# Shaping a nanobody against an ImmA/IrrE metallo-endopeptidase

A lone glutamate stands out among the largely hydrophobic strand residues of this site on an ImmA/IrrE family metallo-endopeptidase from Ammonifex thiophilus. The binder is a nanobody. All structures and binding effects here are computed estimates that no experiment has tested.

Target sequence: MLAERVWHSVREVVSTRGLLHPCDLASCLGIAVERLPVGDTVQGILVGGRMLVVNSALSYPRQHAVVLHECGHRVLHGDRENRLFLEFRTFLSHGRKELEADLFALFYLLEWDRDSFFFDFGRDVFRFAGHYGLPGRAAAEALKVLAR

Starting nanobody: QVQLQESGGGLVMTGGSLRLSCAVSGRTSSLLVVAWFRQAPGKEREFVSGMILEVGIPYSADSVKDRFTISRDKTKNTVYLQMNSLKPEDTAVYYCAALSLDNGGPLISPSSYGYWGQGTQVTVSS

Structure prediction before any mutation:
Amino acid sequence: MLAERVWHSVREVVSTRGLLHPCDLASCLGIAVERLPVGDTVQGILVGGRMLVVNSALSYPRQHAVVLHECGHRVLHGDRENRLFLEFRTFLSHGRKELEADLFALFYLLEWDRDSFFFDFGRDVFRFAGHYGLPGRAAAEALKVLAR
Amino acid sequence: QVQLQESGGGLVMTGGSLRLSCAVSGRTSSLLVVAWFRQAPGKEREFVSGMILEVGIPYSADSVKDRFTISRDKTKNTVYLQMNSLKPEDTAVYYCAALSLDNGGPLISPSSYGYWGQGTQVTVSS
């Protein structure tokens, strides 16, 4: 199952490397992160397969999600292709691989920001995902694992 | 090799406008970013505005983001900097620079860029 595979991948990353700050995980995966104001409709841009430009106009939670989304691609897909992350395209524009990368980010944040999930968001994965700018489709998929 | 040629500089009154051009030639397929930097007398070279070429996305320094617009004409391999509402503090030599696959580092840092033009003077008078 897609959600279980992604969840196991996140748990393996955490087991192997510890529960690192998102930018530190990116560094371990060979991703340099730079924050720049890149307009209102862009979340991030992978340049030259190794530099992730994260839109500095995003809230910090959303910046973390963009970083972890790219980490998800590196871990799950092994690709280093240039990518443009648009505000409105995340849910539907790239199909399965984009959903998997969003799920990776969400599962990692559920571990990394666990106290907020439980105490600030009352275990509502949709509100938690929304706080990080992750799509409802990713939250729905995560529930398939979390409800067990 | 990549060559960059700036043009369009000159003298303009406060509140006026100029459009700078950067003609890019040579082996352009490896270029990732074209950016404008400027250097005022006695100051270090500073980032002004850049464009991530593959996706056509601009990024600009806060001090100019509401007044300067970077654009590109792919058919001419030319990047433009439209400078509006010019102020005396915009007086500087403006340089076009390119970052390639062989270069690296922060996109706002001059040291990340391996190719540079000769510069074009912009002077804004009171």
């Amino acid at each position: 199952m897609l959600a279980e595979r992604v969840w196991h991948s996140v748990r393996e990353v955490v087991s192997t490397r510890g529960l690192l700050h998102p930018c530190d995980l990116a560094s371990c995966l060979g991703i340099a992160v730079e924050r720049l104001p890149v307009g209102d409709t862009v979340q991030g841009i992978l340049v030259g397969g190794r530099m992730l430009v994260v839109n500095s106009a995003l809230s910090y939670p959303r910046q973390h999600a963009v970083v972890l989304h790219e980490c998800g691609h590196r871990v799950l897909h092994g690709d280093r292709e240039n990518r443009l992350f648009l505000e409105f395209r995340t849910f539907l524009s790239h199909g399965r691989k984009e959903l998997e990368a969003d799920l990776f980010a969400l599962f990692y944040l559920l571990e990394w920001d666990r106290d907020s999930f439980f105490f600030d968001f009352g275990r509502d994965v949709f509100r938690f995902a929304g706080h990080y700018g992750l799509p409802g489709r990713a939250a729905a998929e995560a529930l398939k694992v979390l409800a067990r | 090799q990549v060559q960059l040629q700036e043009s369009g500089g000159g003298l303009v009154m406060t509140g006026g406008s100029l459009r700078l051009s950067c003609a890019v030639s040579g082996r352009t397929s490896s270029l990732l970013v074209v950016a404008w930097f400027r250097q005022a007398p006695g100051k270090e070279r500073e980032f002004v505005s850049g464009m991530i070429l593959e996706v056509g996305i601009p990024y600009s320094a806060d001090s100019v983001k509401d007044r300067f617009t970077i654009s590109r004409d792919k058919t001419k391999n030319t990047v433009y900097l439209q400078m509006n509402s010019l102020k005396p503090e915009d007086t500087a030599v403006y340089y076009c620079a390119a970052l390639s696959l062989d270069n690296g580092g922060p996109l706002i840092s001059p040291s990340s860029y391996g190719y540079w033009g000769q510069g074009t003077q912009v002077t804004v008078s009171s």

Numbering is sequential along each chain and follows no antibody scheme. The glutamate is the target's Glu34, which nanobody Leu107, in the CDR3 loop, meets with a backbone hydrogen bond. Nanobody Leu101 bonds through the backbone to target Arg50, while CDR1 and CDR2 cover hydrophobic residues such as target Leu36, Ile45 and Val47.

Each round makes swaps in the incumbent, the best nanobody so far, and is judged against it.

## Round 1: Ile57→Val + Ile108→Thr

Problem: What happens when these isoleucines in CDR2 and CDR3 are shortened?

Solution: The pair is predicted to boost binding and is carried forward. Val57 still rests against target Val38 and Ile45 but gives up Val42. Thr108, like the isoleucine, only grazes target Glu34 and Leu36. These contacts do not explain the gain, and neither swap is tested alone.

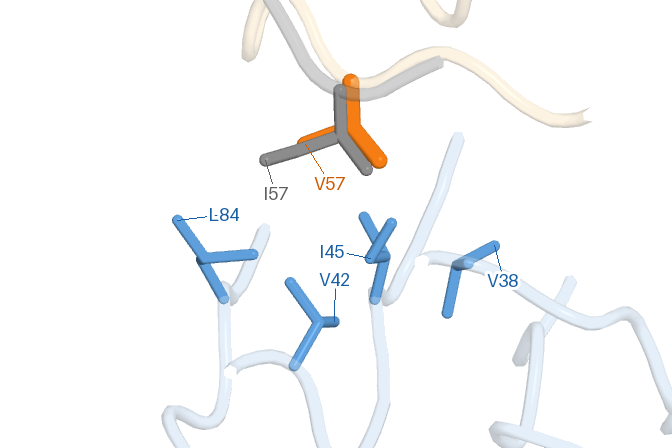
Ile57→Val near target Val38, Val42, Ile45 and Leu84, with the old side chain gray, the new one orange and target residues blue. Dashes in these pictures mark polar contacts in a single prediction; the text follows the consensus of the predictions, so the two can differ.

## Round 2: Leu32→Ile + Glu54→Ile + Pro106→Thr

Problem: How does the design fare with one swap in each CDR?

Solution: It ranks far lower and is dropped, with no reliable placement on the target. In the incumbent, Leu32 lies against target Val47 and Gly48, Glu54 hydrogen-bonds to target Asn82, and Pro106 skims Glu34. An isoleucine side chain cannot make that hydrogen bond, but any of the swaps could be responsible.

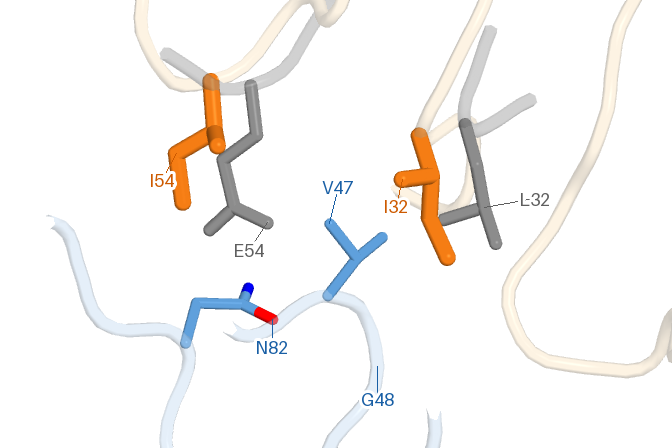
Leu32→Ile + Glu54→Ile with target Val47, Gly48 and Asn82.

## Round 3: Ile52→Phe + Tyr59→Met

Problem: What if CDR2 gains a ring at one position and loses one at another?

Solution: Binding is predicted to diminish sharply, so the incumbent stays. Ile52 sits against target Ile45 and Val47, and Tyr59 against Leu36, whereas the variant cannot be docked convincingly. Phenylalanine may be too bulky, or flexible methionine may replace a flat ring poorly.

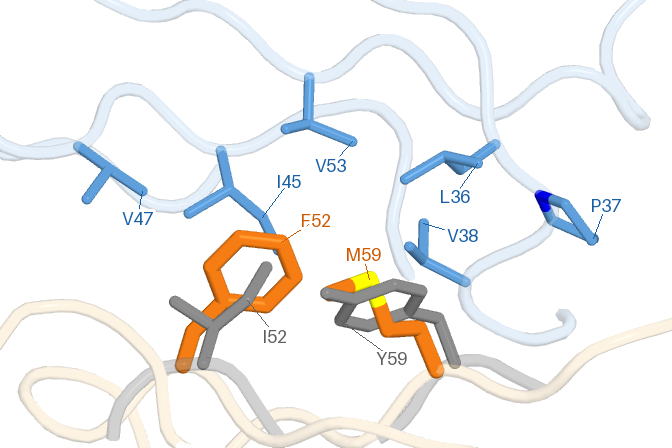
Ile52→Phe + Tyr59→Met with target Leu36, Pro37, Val38, Ile45, Val47 and Val53.

## Round 4: Leu32→Tyr + Ile52→Leu + Pro106→Ala

Problem: What comes of these swaps across the three loops?

Solution: The variant is far inferior by the score and is set aside, its binding mode unresolved. Nanobody Leu32 and Ile52 both contact target Val47, so enlarging one and shifting the other's branch point may spoil a shared fit. Losing the rigid Pro106 could also contribute.

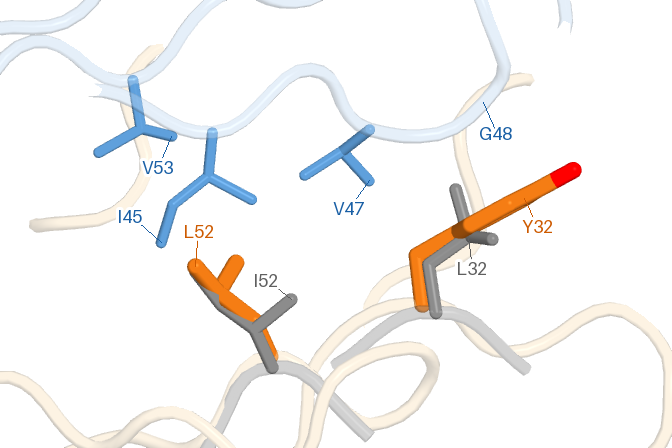
Leu32→Tyr + Ile52→Leu with target Ile45, Val47, Gly48 and Val53.

## Round 5: Leu107→Tyr

Problem: What does an aromatic ring do at this CDR3 position?

Solution: It is predicted to destabilize the complex severely and is rejected. Besides its backbone bond, Leu107 nestles against target Glu34, Leu36 and Met51. With tyrosine, no dependable arrangement emerges. Since this swap stands alone, it suggests that the spot needs a side chain close to leucine in size and character.

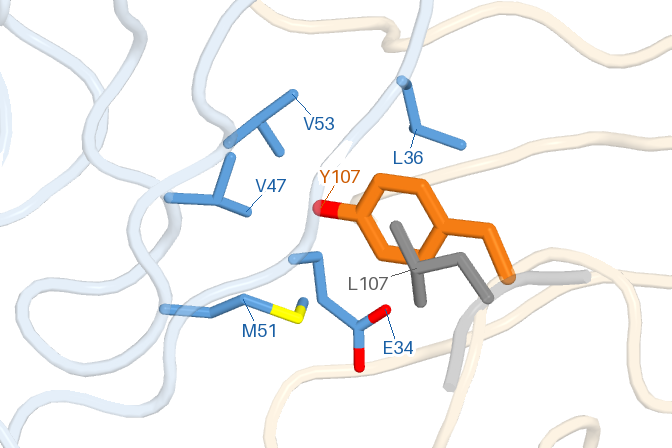
Leu107→Tyr with target Glu34, Leu36, Val47, Met51 and Val53.

## Round 6: Gly104→Met

Problem: What follows when this CDR3 glycine acquires a long side chain?

Solution: The design ranks higher and becomes the incumbent. Glycine only brushes target Arg50, while Met104 reaches target Val47 and Met51. Nanobody Asn103 loses its backbone hydrogen bond to Arg50, but the added hydrophobic contact seems to outweigh that cost.

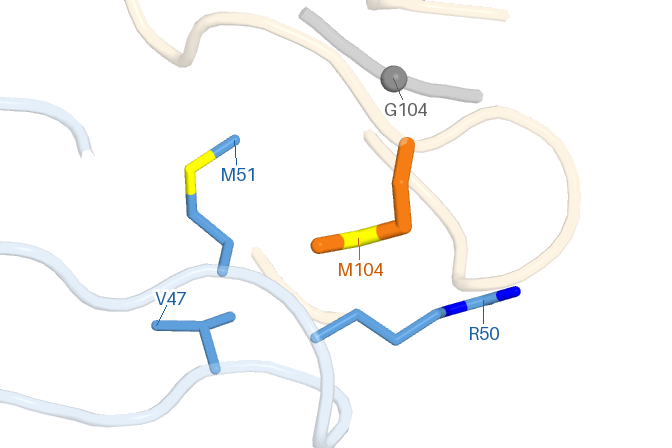
Gly104→Met with target Val47, Arg50 and Met51.

## Round 7: Leu107→Asp

Problem: How does an acidic residue fare at this point in CDR3?

Solution: The swap is predicted to diminish binding greatly and is discarded. It yields no trustworthy model of the complex. Aspartate would replace leucine's nonpolar contact with target Leu36 and bring negative charge near Glu34. Together with tyrosine's result, this points to a need for both suitable shape and hydrophobicity.

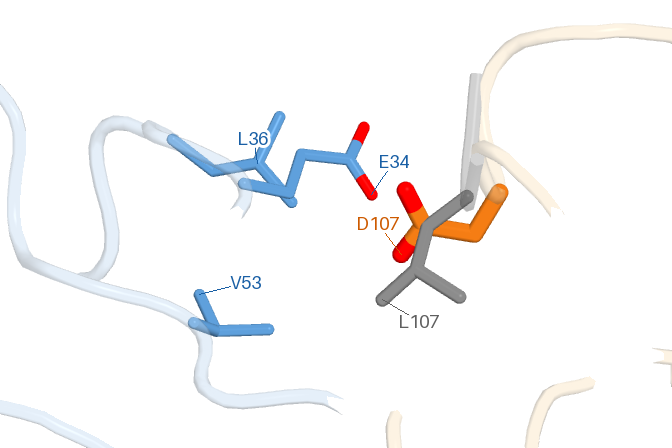
Leu107→Asp, laid onto the earlier design's pose, with target Glu34, Leu36 and Val53.

## Round 8: Leu32→Asp + Ile52→Leu + Pro106→Thr

Problem: What is the effect of an acid in CDR1 alongside these CDR2 and CDR3 swaps?

Solution: The combination ranks far lower, and the incumbent holds. Its position on the target is uncertain. Leu32 and Ile52 normally meet at target Val47, a poor partner for a charge, while Pro106 lightly touches Glu34 and Met51. Both companion swaps appear in earlier losing variants, so aspartate cannot be singled out.

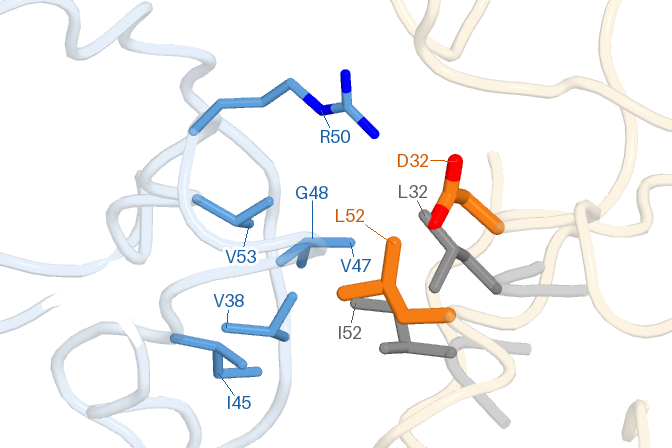
Leu32→Asp + Ile52→Leu with target Val38, Ile45, Val47, Gly48, Arg50 and Val53.

## Round 9: Gly105→Trp

Problem: What happens when tryptophan replaces the remaining CDR3 glycine at 105?

Solution: The result is inferior by the score and is not kept. Glycine makes glancing contact with target Glu34 and Met51, whereas tryptophan leans on target Ala32 and Met51. The extra contact does not explain the decline; perhaps the loop needs glycine's backbone freedom here.

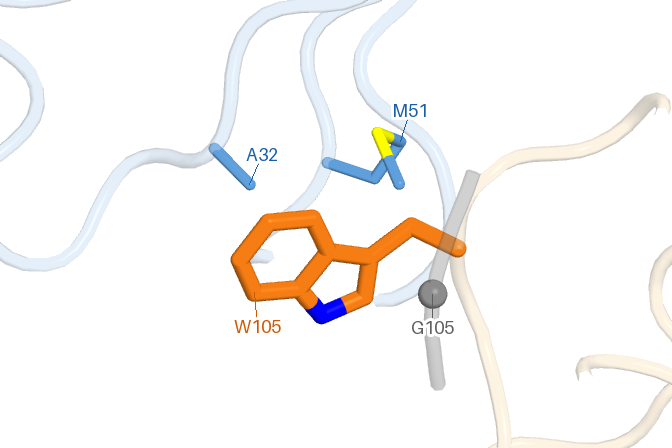
Gly105→Trp with target Ala32 and Met51.

## Round 10: Leu101→Met

Problem: How does an unbranched hydrophobic side chain compare here in CDR3?

Solution: It ranks about level, leaving the incumbent in place. Met101 loses leucine's contact with target Gly48 but retains the backbone hydrogen bond to Arg50. That suggests the main chain matters more than the side chain at this position.

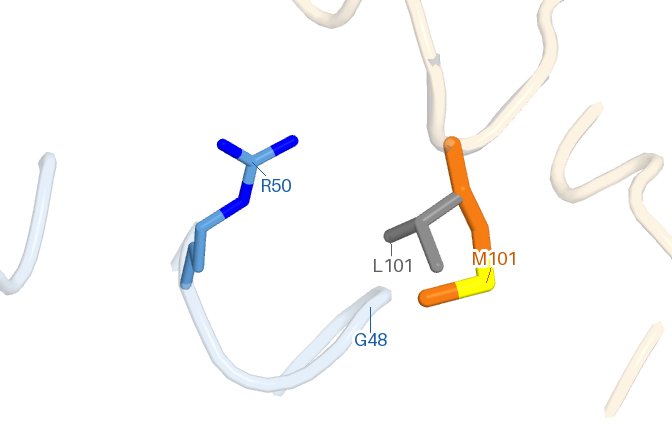
Leu101→Met with target Gly48 and Arg50.

## Round 11: Leu101→Phe + Pro106→Met + Leu107→Ile

Problem: What do three hydrophobic swaps within CDR3 do together?

Solution: They are predicted to destabilize the complex greatly and are abandoned. No credible docking remains to show the backbone bonds from position 101 to target Arg50 and from 107 to Glu34. Given the earlier sensitivity of Leu107, even its isomer is a plausible culprit, though it is not tested alone.

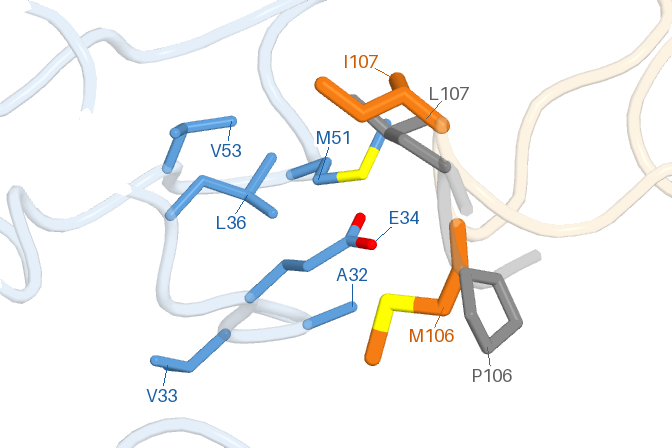
Pro106→Met + Leu107→Ile with target Ala32, Val33, Glu34, Leu36, Met51 and Val53.

## Round 12: Gly56→Ser + Tyr59→Trp + Leu101→Asp

Problem: How do two CDR2 swaps fare with an acid in CDR3?

Solution: The design is superior by the score and takes over as incumbent. Tyr59 contacts target Leu36, while the broader Trp59 also covers Pro37 and Val38. Asp101 gives up target Gly48 but keeps the backbone bond to Arg50, and position 56 has no lasting target contact before or after. The larger ring is a plausible source of the gain, but credit belongs to the group.

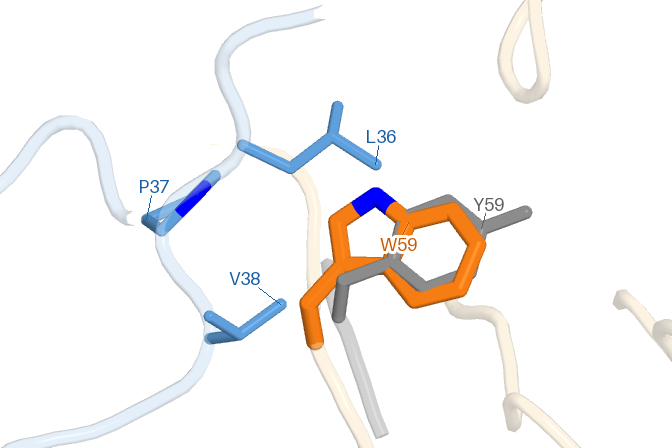
Tyr59→Trp with target Leu36, Pro37 and Val38.

## Round 13: Asp102→Ile + Pro106→Leu

Problem: What results from adding two branched hydrophobic side chains to CDR3?

Solution: Predicted binding is essentially unchanged, and the pair is not adopted. Asp102 only skims target Arg50, whereas Ile102 makes a backbone bond to it and lies against Val47, Arg50 and Met51. Leu106 touches target Glu34 more fully than proline, and nanobody Thr108 gains a hydrogen bond to Glu34. However, nanobody Asp101 loses its Arg50 bond and Met104 trades target Met51 for Ala32, so gains and losses appear to cancel.

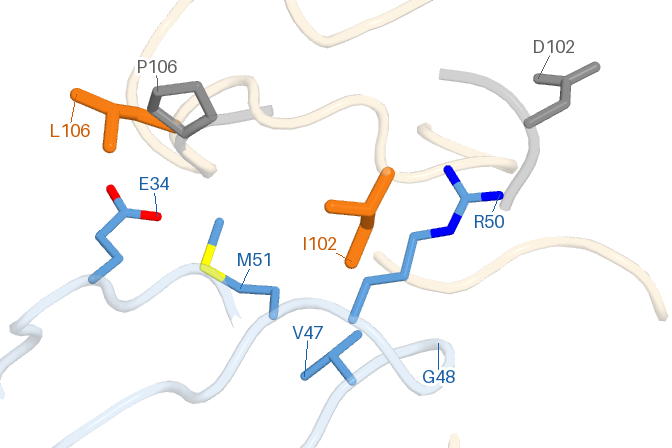
Asp102→Ile + Pro106→Leu, with the old binder laid onto the new pose, beside target Glu34, Val47, Gly48, Arg50 and Met51.

## Round 14: Pro106→Asp

Problem: What does aspartate do in place of this CDR3 proline?

Solution: The variant ranks far lower and is rejected. Where proline grazes target Glu34, aspartate sets a like charge close to it, and a new contact between nanobody Leu107 and target Met51 does not compensate. Repulsion is a likelier cause than losing proline, since the preceding variant tolerates leucine here.

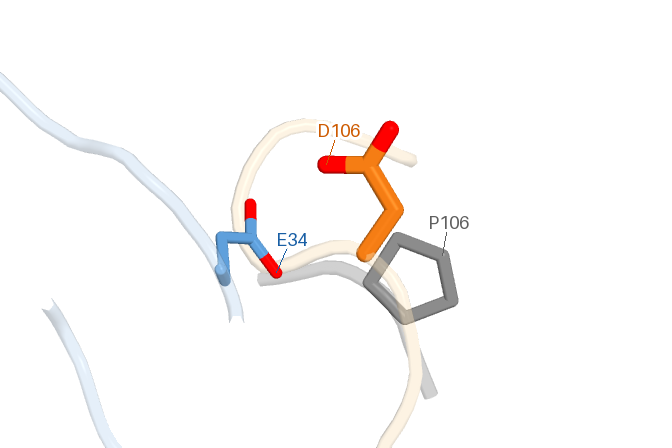
Pro106→Asp with target Glu34.

## Round 15: Leu32→Lys + Pro58→Ile + Trp59→Ile

Problem: How does a lysine in CDR1 work with two isoleucines in CDR2?

Solution: The set is predicted to diminish binding substantially and is dropped. Lys32 still contacts target Val47 and Gly48, but brings charge to a nonpolar spot. Position 58 stays only lightly engaged with target Pro37 and Val38, while Ile59 keeps Leu36 and Val38 and loses Pro37. Nanobody Leu107 gains target Val53. The charge, the smaller cover or a loosened loop could each contribute.

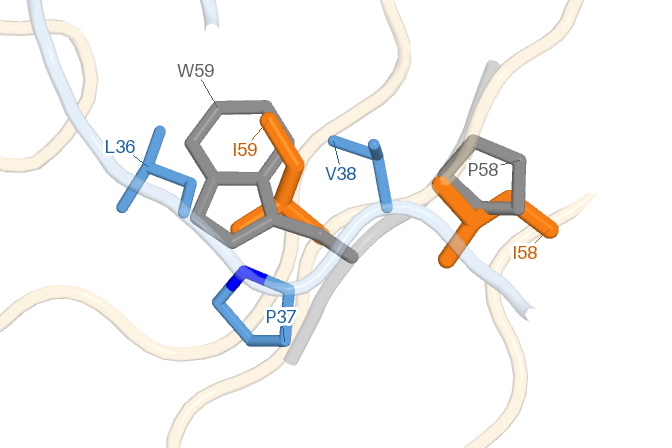
Pro58→Ile + Trp59→Ile with target Leu36, Pro37 and Val38.

## Round 16: Thr108→Ser

Problem: What does removing a methyl group from this CDR3 residue do?

Solution: The two designs are comparable by the score, so threonine stays. Both residues only brush target Glu34 and Leu36, which suggests that the methyl contributes little.

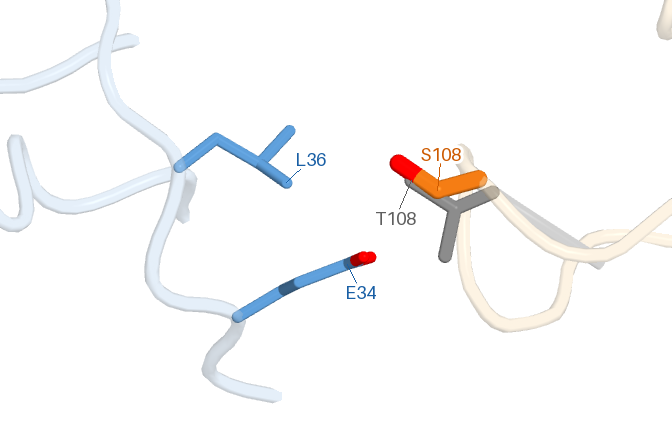
Thr108→Ser with target Glu34 and Leu36.

## What this target wants

The best design comes from round 12 and ranks far higher than the start, with a confidently modeled interface. It carries Gly56→Ser + Ile57→Val + Tyr59→Trp + Leu101→Asp + Gly104→Met + Ile108→Thr.

Final nanobody: QVQLQESGGGLVMTGGSLRLSCAVSGRTSSLLVVAWFRQAPGKEREFVSGMILEVSVPWSADSVKDRFTISRDKTKNTVYLQMNSLKPEDTAVYYCAALSDDNMGPLTSPSSYGYWGQGTQVTVSS

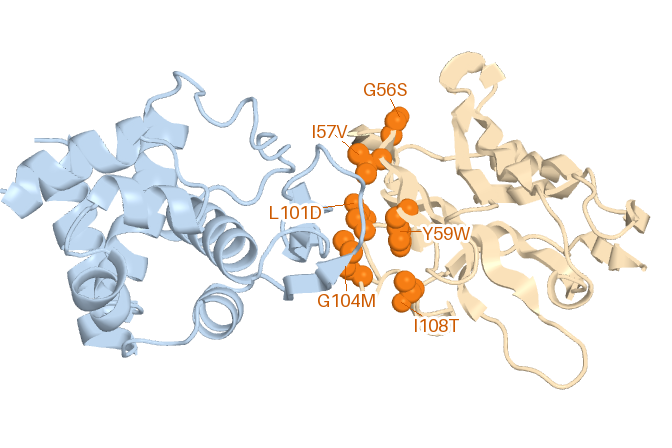
The whole final complex, with the target pale blue, the binder pale orange and side chains that differ from the start as orange spheres.

The predictions favor a close hydrophobic fit edged by hydrogen bonds. The clearest evidence supports nanobody Leu107 against target Glu34 and Leu36, and a flexible nonpolar Met104 over target Val47, Arg50 and Met51. Position 101 bonds to Arg50 through its backbone and accepts varied side chains.

With support only from combined swaps, the predictions also favor a broad aromatic at nanobody 59 over target Leu36, Pro37 and Val38, and aliphatic Leu32, Ile52 and Val57 along target Val38, Ile45 and Val47. Nanobody Val55 adds contact with target Ile45 and Leu84, and polar Glu54 bonds to target Asn82.

They argue against negative charge at nanobody 106 or 107 near the target's Glu34, and against bulky rings at 105 or 107. Added contact alone does not guarantee better predicted binding.